An arginine in a loop of the target, an HTH LytTR-type domain-containing protein from Lachnospiraceae, meets the starting nanobody in two ways: a backbone hydrogen bond with CDR1 and a salt bridge with CDR2. The site around it includes an acidic patch, several tyrosines and a helix near the end of the target chain.

Target sequence: MGQVTLTFVEGEAALEPDEILYIETCRHKNIFHTKERTYSIYRKMDEIEALMEGMEFLRCHQSFLVNMRYIRKISSYVMTLTTGQELSVPKARYREVKRRYAEYLERDKR

Starting nanobody: QLQLVETGGGLVKPGGSLRLSCVVSGFRFRFSYLAWVRQAPGKELEWVSDIDVYLGAPYYADSVKGRFTISTDNAKNTLYLQMSSLKPEDTAVYYCARGRTPGLESLSYWGQGTQVTVSS

The predicted pose of the binder on its target:
Amino acid sequence: MGQVTLTFVEGEAALEPDEILYIETCRHKNIFHTKERTYSIYRKMDEIEALMEGMEFLRCHQSFLVNMRYIRKISSYVMTLTTGQELSVPKARYREVKRRYAEYLERDKR
Amino acid sequence: QLQLVETGGGLVKPGGSLRLSCVVSGFRFRFSYLAWVRQAPGKELEWVSDIDVYLGAPYYADSVKGRFTISTDNAKNTLYLQMSSLKPEDTAVYYCARGRTPGLESLSYWGQGTQVTVSS
């Protein structure tokens, strides 16, 4: 995967997909969480999800799009990240979210 | 060629210390999930510690917590395990391994192992 280049509120930035831990909806914008900082953008989560297609991100909640590399476990309607953060997984999405993560774990590495 | 090479094992008395090293080549170290796993004679594999290299987020098995420290040197593509207050129960072959995410079953690439023997 190459870099994702977007115009954020903070300015234009190019990010490697794996620098992005997860993307979170906050009010009218979406926040890209990286190790060093956050970046904000006014695009809708559905648009961002489409842009990240094929980059191993998982929509676990209407407000969260998570890089599957950073998932530690999914249990009891909670996704635990390798940071220790816990994100809610609604019942309506839970079965599909678990299926997608299981497929991710089974795929051969490049 | 992806490779993981462990060094630093040896014979040490109870209460002693050792530092294991694992040099990693052939993949992106920066975004790696790396682990130490051990196998005592006649026992199953036991996960010891892991770390997300990018985040620097270490985790430990209860049996080693407070005695072992996992760390990395990104410039040298090297994973470390500092072992202190060693016990005879720590006697095992120690493996360095890499996976996509945490969990023993997610580890896809393994080193050859290095022997640690804790004996009087």

That arginine is target R69. Binder R28, R30 and F31 face the acidic patch of target E16, D18 and E19. CDR2 lies against target K35, Y70, R72 and T82, while CDR3 reaches target E56 and the helix carrying Y104 and L105.

All structures and binding effects described here are computed predictions rather than measurements. Each variant makes one swap in the running best, and the swap is carried forward only if predicted binding improves.

## Variant 1: L104M

Binder L104, in CDR3, has no steady contact with the target. With methionine in its place, the design is predicted to bind about as well as the start. The new side chain finds no lasting partner either, which probably explains the indifference. Leucine stays.

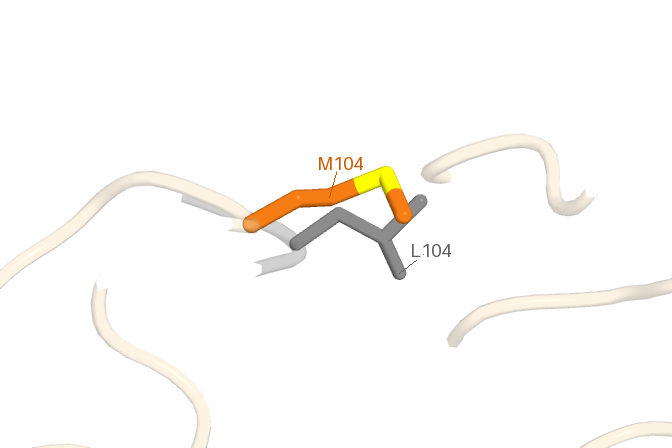
Close-up of L104M, with the old side chain gray and the new one orange; target residues, blue in other close-ups, are too distant to be drawn. Dashes in these pictures mark polar contacts in a single prediction; some don't hold up in repeat predictions, and the text doesn't count them.

## Variant 2: D52V

In CDR2, binder D52 forms the salt bridge with target R69 and a hydrogen bond to target T82. The calculation strongly favors the swap to valine, and this variant becomes the running best.

V52 packs against target Y70 and T82. The gain comes even though binder R28 and R98 now sit near the like charge of target R69, binder L55 leaves target K35, and binder P102 leaves T82. A likely reason is that this spot suits a small nonpolar group: aspartate must shed water to enter an interface, and a salt bridge does not always repay that cost.

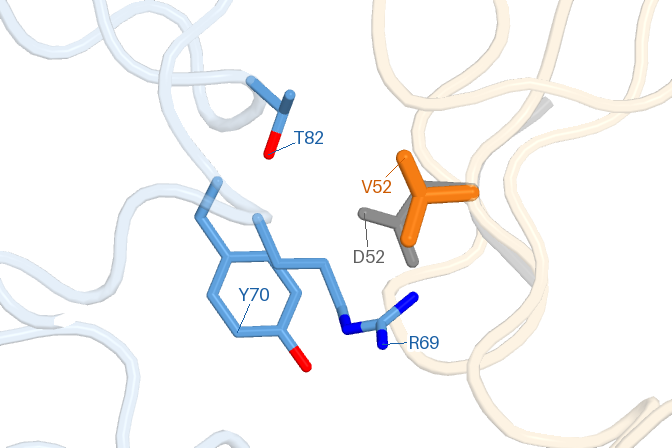
D52V with target R69, Y70 and T82.

## Variant 3: A57K

Binder A57, also in CDR2, only grazes target T82. The lysine variant is predicted to bind better, so K57 joins V52 in the running best. Lysine rests against target T83, suggesting that its long side chain reaches surface that alanine cannot. No salt bridge appears, so length may matter more than charge.

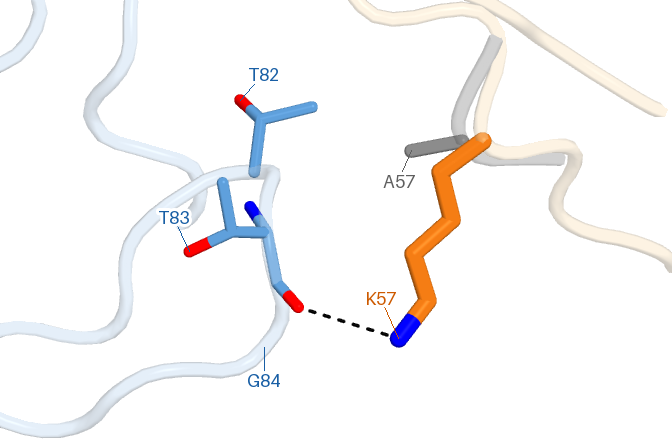
A57K beside target T82, T83 and G84.

## Variant 4: R100W

Binder R100, in CDR3, makes a salt bridge with target E56, hydrogen-bonds to the backbone of target Y104, and lies against target Y104 and L105. With tryptophan there, the design is predicted to bind far worse. No reliable pose emerges, so new contacts cannot be assigned. Plausibly, a rigid, neutral ring cannot replace arginine's charge and flexible reach.

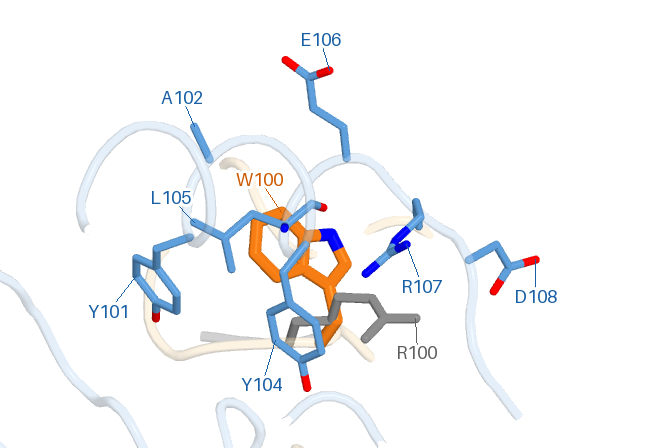
R100W laid onto the earlier design's pose, with target Y101, Y104, L105 and D108 among the residues drawn.

## Variant 5: T101G

Binder T101 hydrogen-bonds to target Y101 and the backbone of target R72, and touches target L105. Removing its side chain is favored by the calculation, and G101 is carried forward.

Glycine only brushes target Y101 and L105, but binder R100 gains packing against target R107, as does binder S106 against L105. Glycine's small size and backbone freedom may let CDR3 settle along the helix, outweighing the lost hydrogen bonds.

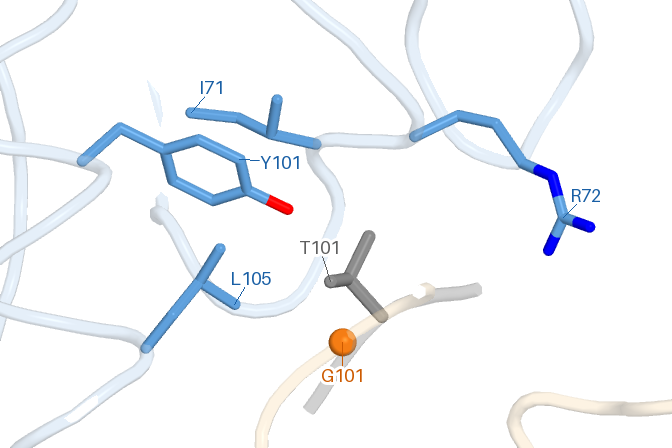
T101G among target I71, R72, Y101 and L105.

## Variant 6: P102E

Binder P102 sits against target R72. Glutamate here is strongly disfavored by the calculation, and proline stays. E102 still touches R72 but forms no salt bridge with it. Meanwhile, binder R100 loses its bridge to target E56, and binder R30 loses those to target E16 and E19. Proline may hold a loop shape that positions the wider interface, though the added negative charge could also be responsible.

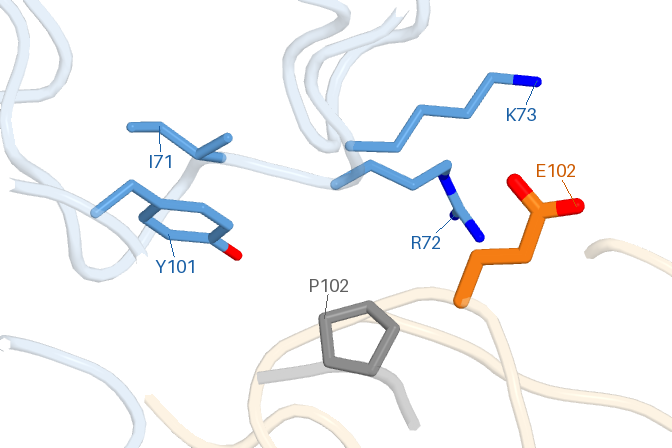
P102E with target I71, R72, K73 and Y101.

## Variant 7: R100I

In the running best, binder R100 now bridges to target E56 and D108 and packs along target Y104, L105, R107 and D108, close to the positive charge of R107. The isoleucine variant is predicted to bind far worse. Its placement on the target is uncertain, but a short hydrocarbon side chain cannot pair with either acid, a likely cause of the loss.

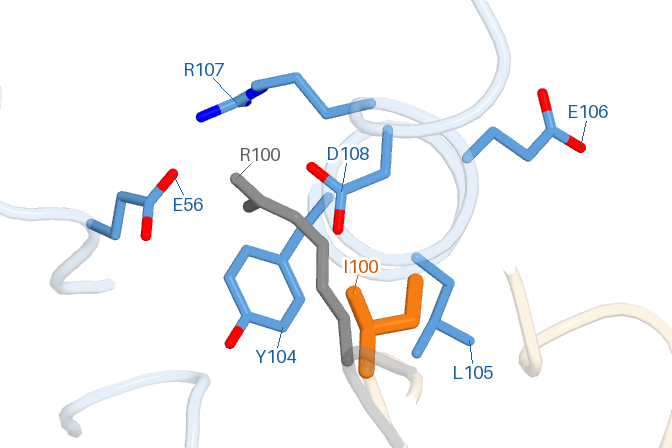
R100I overlaid on the earlier design's pose, with target E56 and Y104 through D108.

## Variant 8: E105Q

Binder E105, in CDR3, makes a backbone hydrogen bond to target K109. The calculation neither favors nor disfavors glutamine, so the running best is unchanged. Q105 keeps the same bond, which needs no side-chain charge, and this probably explains the result.

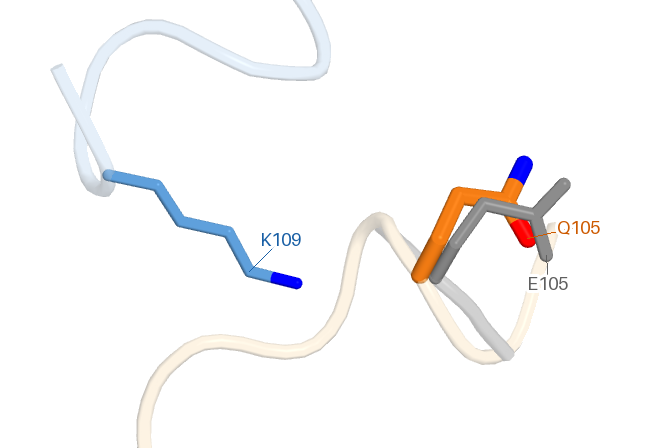
E105Q next to target K109.

## Variant 9: R100F

Phenylalanine replaces binder R100, the link to target E56, D108 and the adjoining helix surface. Predicted binding is far worse, and the swap is dropped. The model gives no dependable arrangement for the complex. An aromatic ring could in principle pack against target Y104, but that apparently does not compensate for arginine's polar interactions.

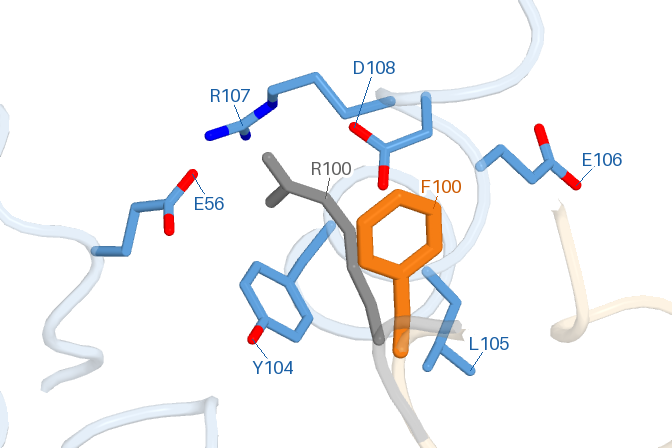
R100F placed on the earlier design's pose, with target E56 and Y104 through D108.

## Variant 10: V52D

Binder V52 packs against target Y70 and T82, and this swap restores the starting aspartate. The variant is predicted to bind worse, so valine remains.

D52 regains the salt bridge with target R69 and touches Y70, and hydrogen bonds appear from binder Y33 to target R72 and from binder R100 to the backbone of target Y104. However, binder Y54 loses its hydrogen bonds to the backbones of target E19 and K35. Both directions of the swap support the inference that nonpolar packing suits this position better than a charge pair.

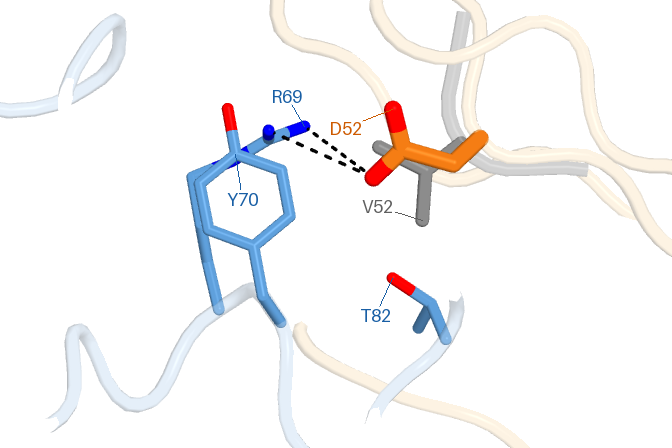
V52D with target R69, Y70 and T82.

## Variant 11: R28K

In CDR1, binder R28 forms salt bridges with target E16 and D18. Lysine leaves predicted binding about the same and is not adopted. K28 keeps the bridge to E16 alone, while binder R30 gains packing against target E19. Either positive side chain seems adequate beside this acidic patch.

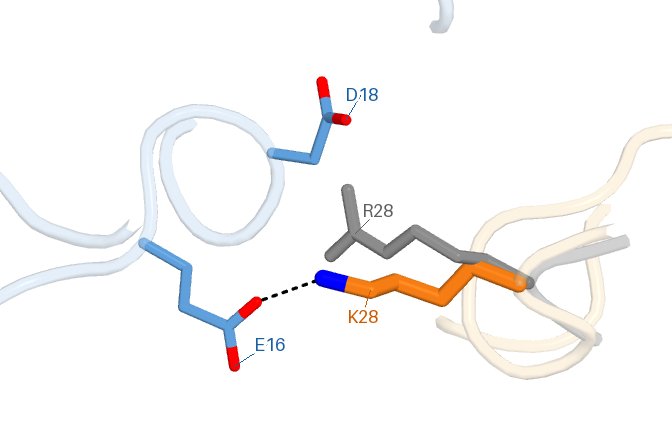
R28K facing target E16 and D18.

## Variant 12: R100V

This variant puts valine in place of binder R100, which spans target E56 and the helix around D108. The calculation disfavors it heavily. As with isoleucine, no trustworthy pose is found. Valine is presumably too short for the helix packing, and it has no charge to offer the acids.

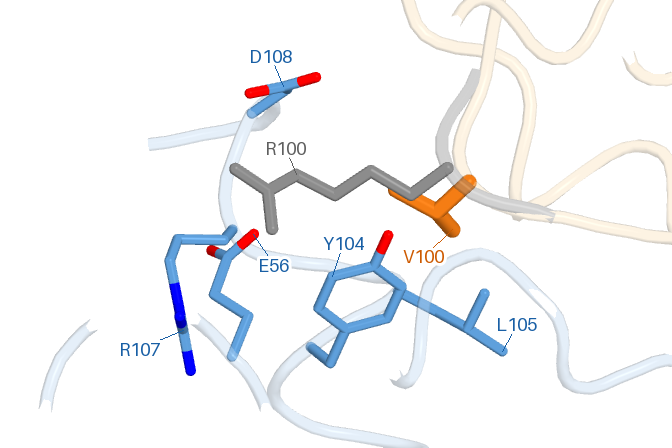
R100V laid onto the earlier design's pose, with target E56, Y104, L105, R107 and D108.

## Variant 13: S106T

Binder S106, in CDR3, rests on target L105. The threonine variant is predicted to bind much like the running best, which keeps serine. T106 holds the same contact, and binder R100 gains a hydrogen bond to the backbone of target Y104. There appears to be room for the extra methyl group but little benefit from it.

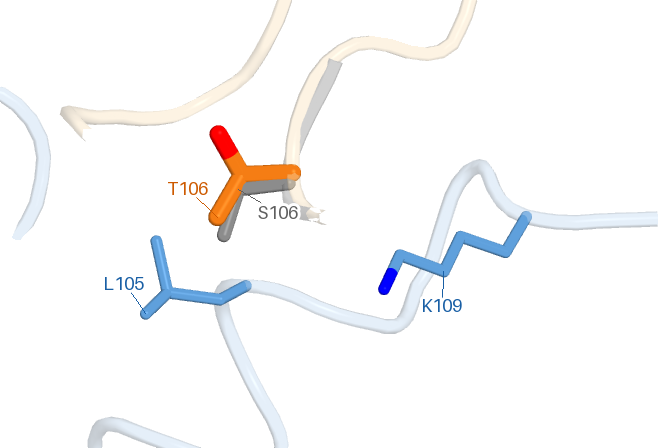
S106T near target L105 and K109.

## Variant 14: Y54F

Binder Y54, in CDR2, packs against target E19, K35 and Y70, and its hydroxyl hydrogen-bonds to the backbones of E19 and K35. The calculation is indifferent to phenylalanine, so tyrosine stays. F54 loses the hydroxyl bonds but retains the packing and the bond from its own backbone to K35. The ring therefore seems to matter more than the hydroxyl.

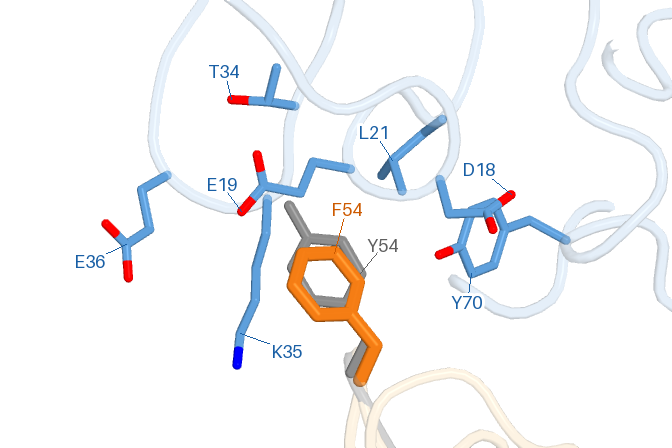
Y54F surrounded by target residues including E19, L21, K35 and Y70.

## Variant 15: R100Y

Tyrosine brings a ring and a hydroxyl to binder position 100, where arginine pairs with target E56 and D108. This variant is predicted to bind far worse, and arginine is retained. The pose is too uncertain to read contacts from. Since aromatic and aliphatic replacements fare alike, the likeliest requirement is a positive charge on a long, flexible side chain.

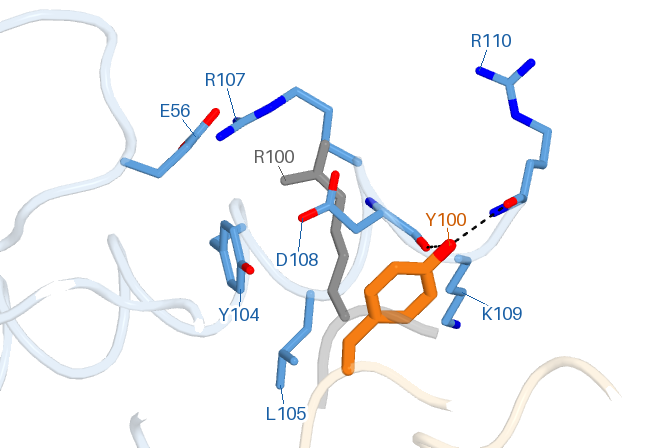
R100Y with target residues including E56, Y104, L105 and D108.

## Variant 16: E105W

Binder E105 meets target K109 through a backbone hydrogen bond. Swapping in the much larger tryptophan makes no clear difference to predicted binding, and glutamate stays. W105 preserves that bond and adds no steady contact. Together with the glutamine variant, this suggests that the side chain contributes little to the interface.

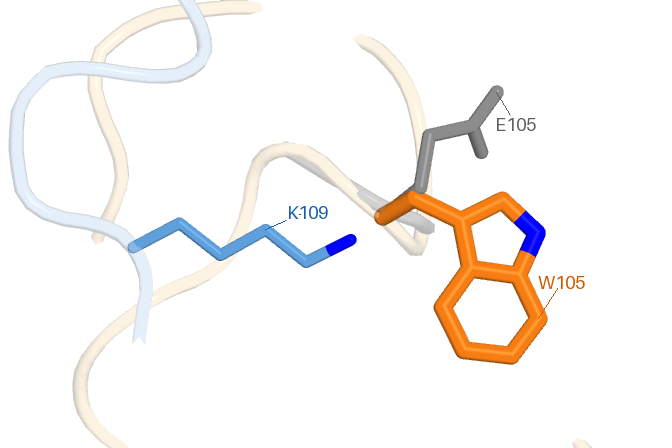
E105W beside target K109.

## Variant 17: S106Y

Here binder S106, which touches target L105, becomes tyrosine. The calculation rates the variant about level with the running best, and it is not kept. The ring packs against target L105 and E106, while binder R30 loses its salt bridge with target E16. These changes may cancel, or both may simply be minor.

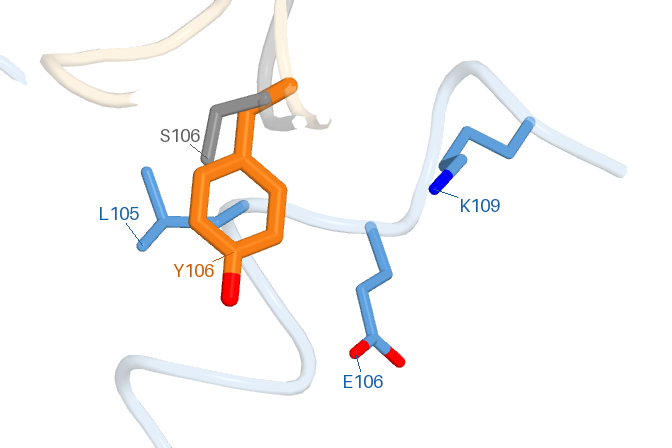
S106Y with target L105, E106 and K109.

## Variant 18: R30L

Binder R30, in CDR1, forms salt bridges with target E16 and E19. With leucine, the design is predicted to bind about equally well, so the running best stands. L30 has no steady target contact at all. The lost bridges evidently add little in the model, perhaps because water competes well for these charges.

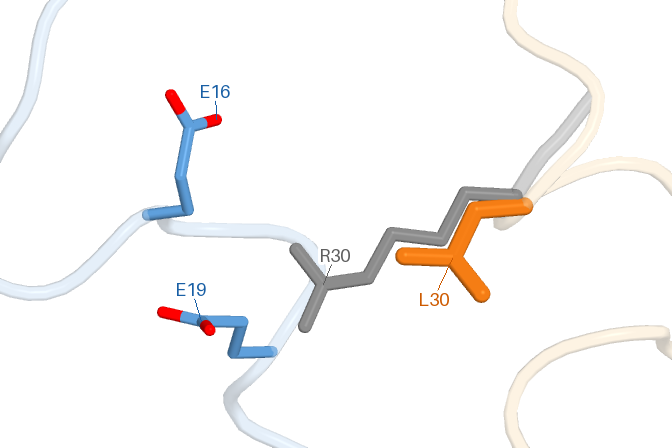
R30L opposite target E16 and E19.

## Variant 19: F31R

Binder F31 lies across target E16, D18, E19 and R69, with a backbone hydrogen bond to R69. Arginine is disfavored by the calculation, and phenylalanine stays.

R31 packs and forms a salt bridge with target D18, but also brings a positive charge near R69. Binder R28 loses its bridges to E16 and D18, and binder R30 its bridge to E16, although binder S108 gains contact with target D108. Lost ring packing and a crowding of positive charges probably outweigh the new pair.

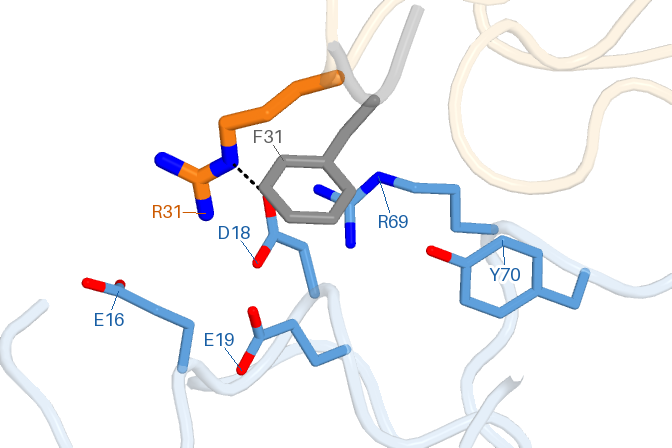
F31R among target E16, D18, E19, R69 and Y70.

## The resulting design

The overall best is variant 5, which carries D52V, A57K and T101G. It is predicted to bind far better than the start, and its interface is modelled with confidence.

Final nanobody: QLQLVETGGGLVKPGGSLRLSCVVSGFRFRFSYLAWVRQAPGKELEWVSDIVVYLGKPYYADSVKGRFTISTDNAKNTLYLQMSSLKPEDTAVYYCARGRGPGLESLSYWGQGTQVTVSS

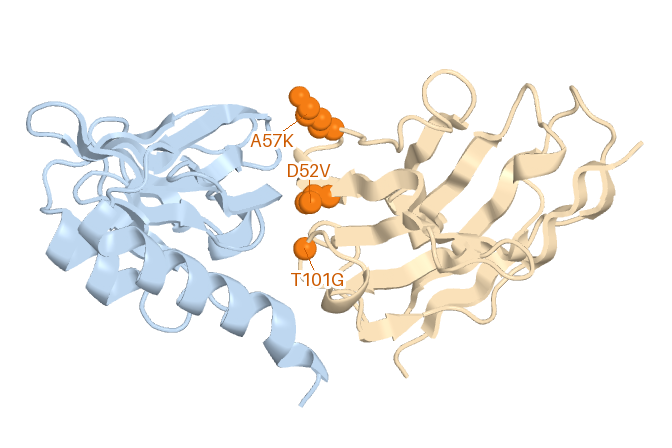
The whole final complex, with the target pale blue, the binder pale orange and the side chains that differ from the start as orange spheres.

## What this target wants from a binder

In CDR3, the predictions favor arginine at binder position 100, reaching target E56 and D108 while lying along the helix. They prefer glycine to threonine at binder 101 and proline to glutamate at 102, probably for the loop shape these allow.

In CDR2, they favor a small nonpolar side chain at binder 52 against target Y70 and T82, and the reach of lysine at binder 57, which in the final model packs against target T83 and hydrogen-bonds to its backbone. Tyrosine and phenylalanine serve equally at binder 54. In CDR1, phenylalanine is preferred to arginine at binder 31, even beside an acidic patch. Binder positions 28, 30, 104, 105 and 106 tolerate the swaps tried, with no predicted gain.

The predictions argue against neutral aromatic or aliphatic residues at binder 100, and against adding a charge merely because the target has an opposite one nearby. Aspartate at binder 52 and arginine at binder 31 both form salt bridges, yet each is predicted to bind worse than the nonpolar residue that packs there.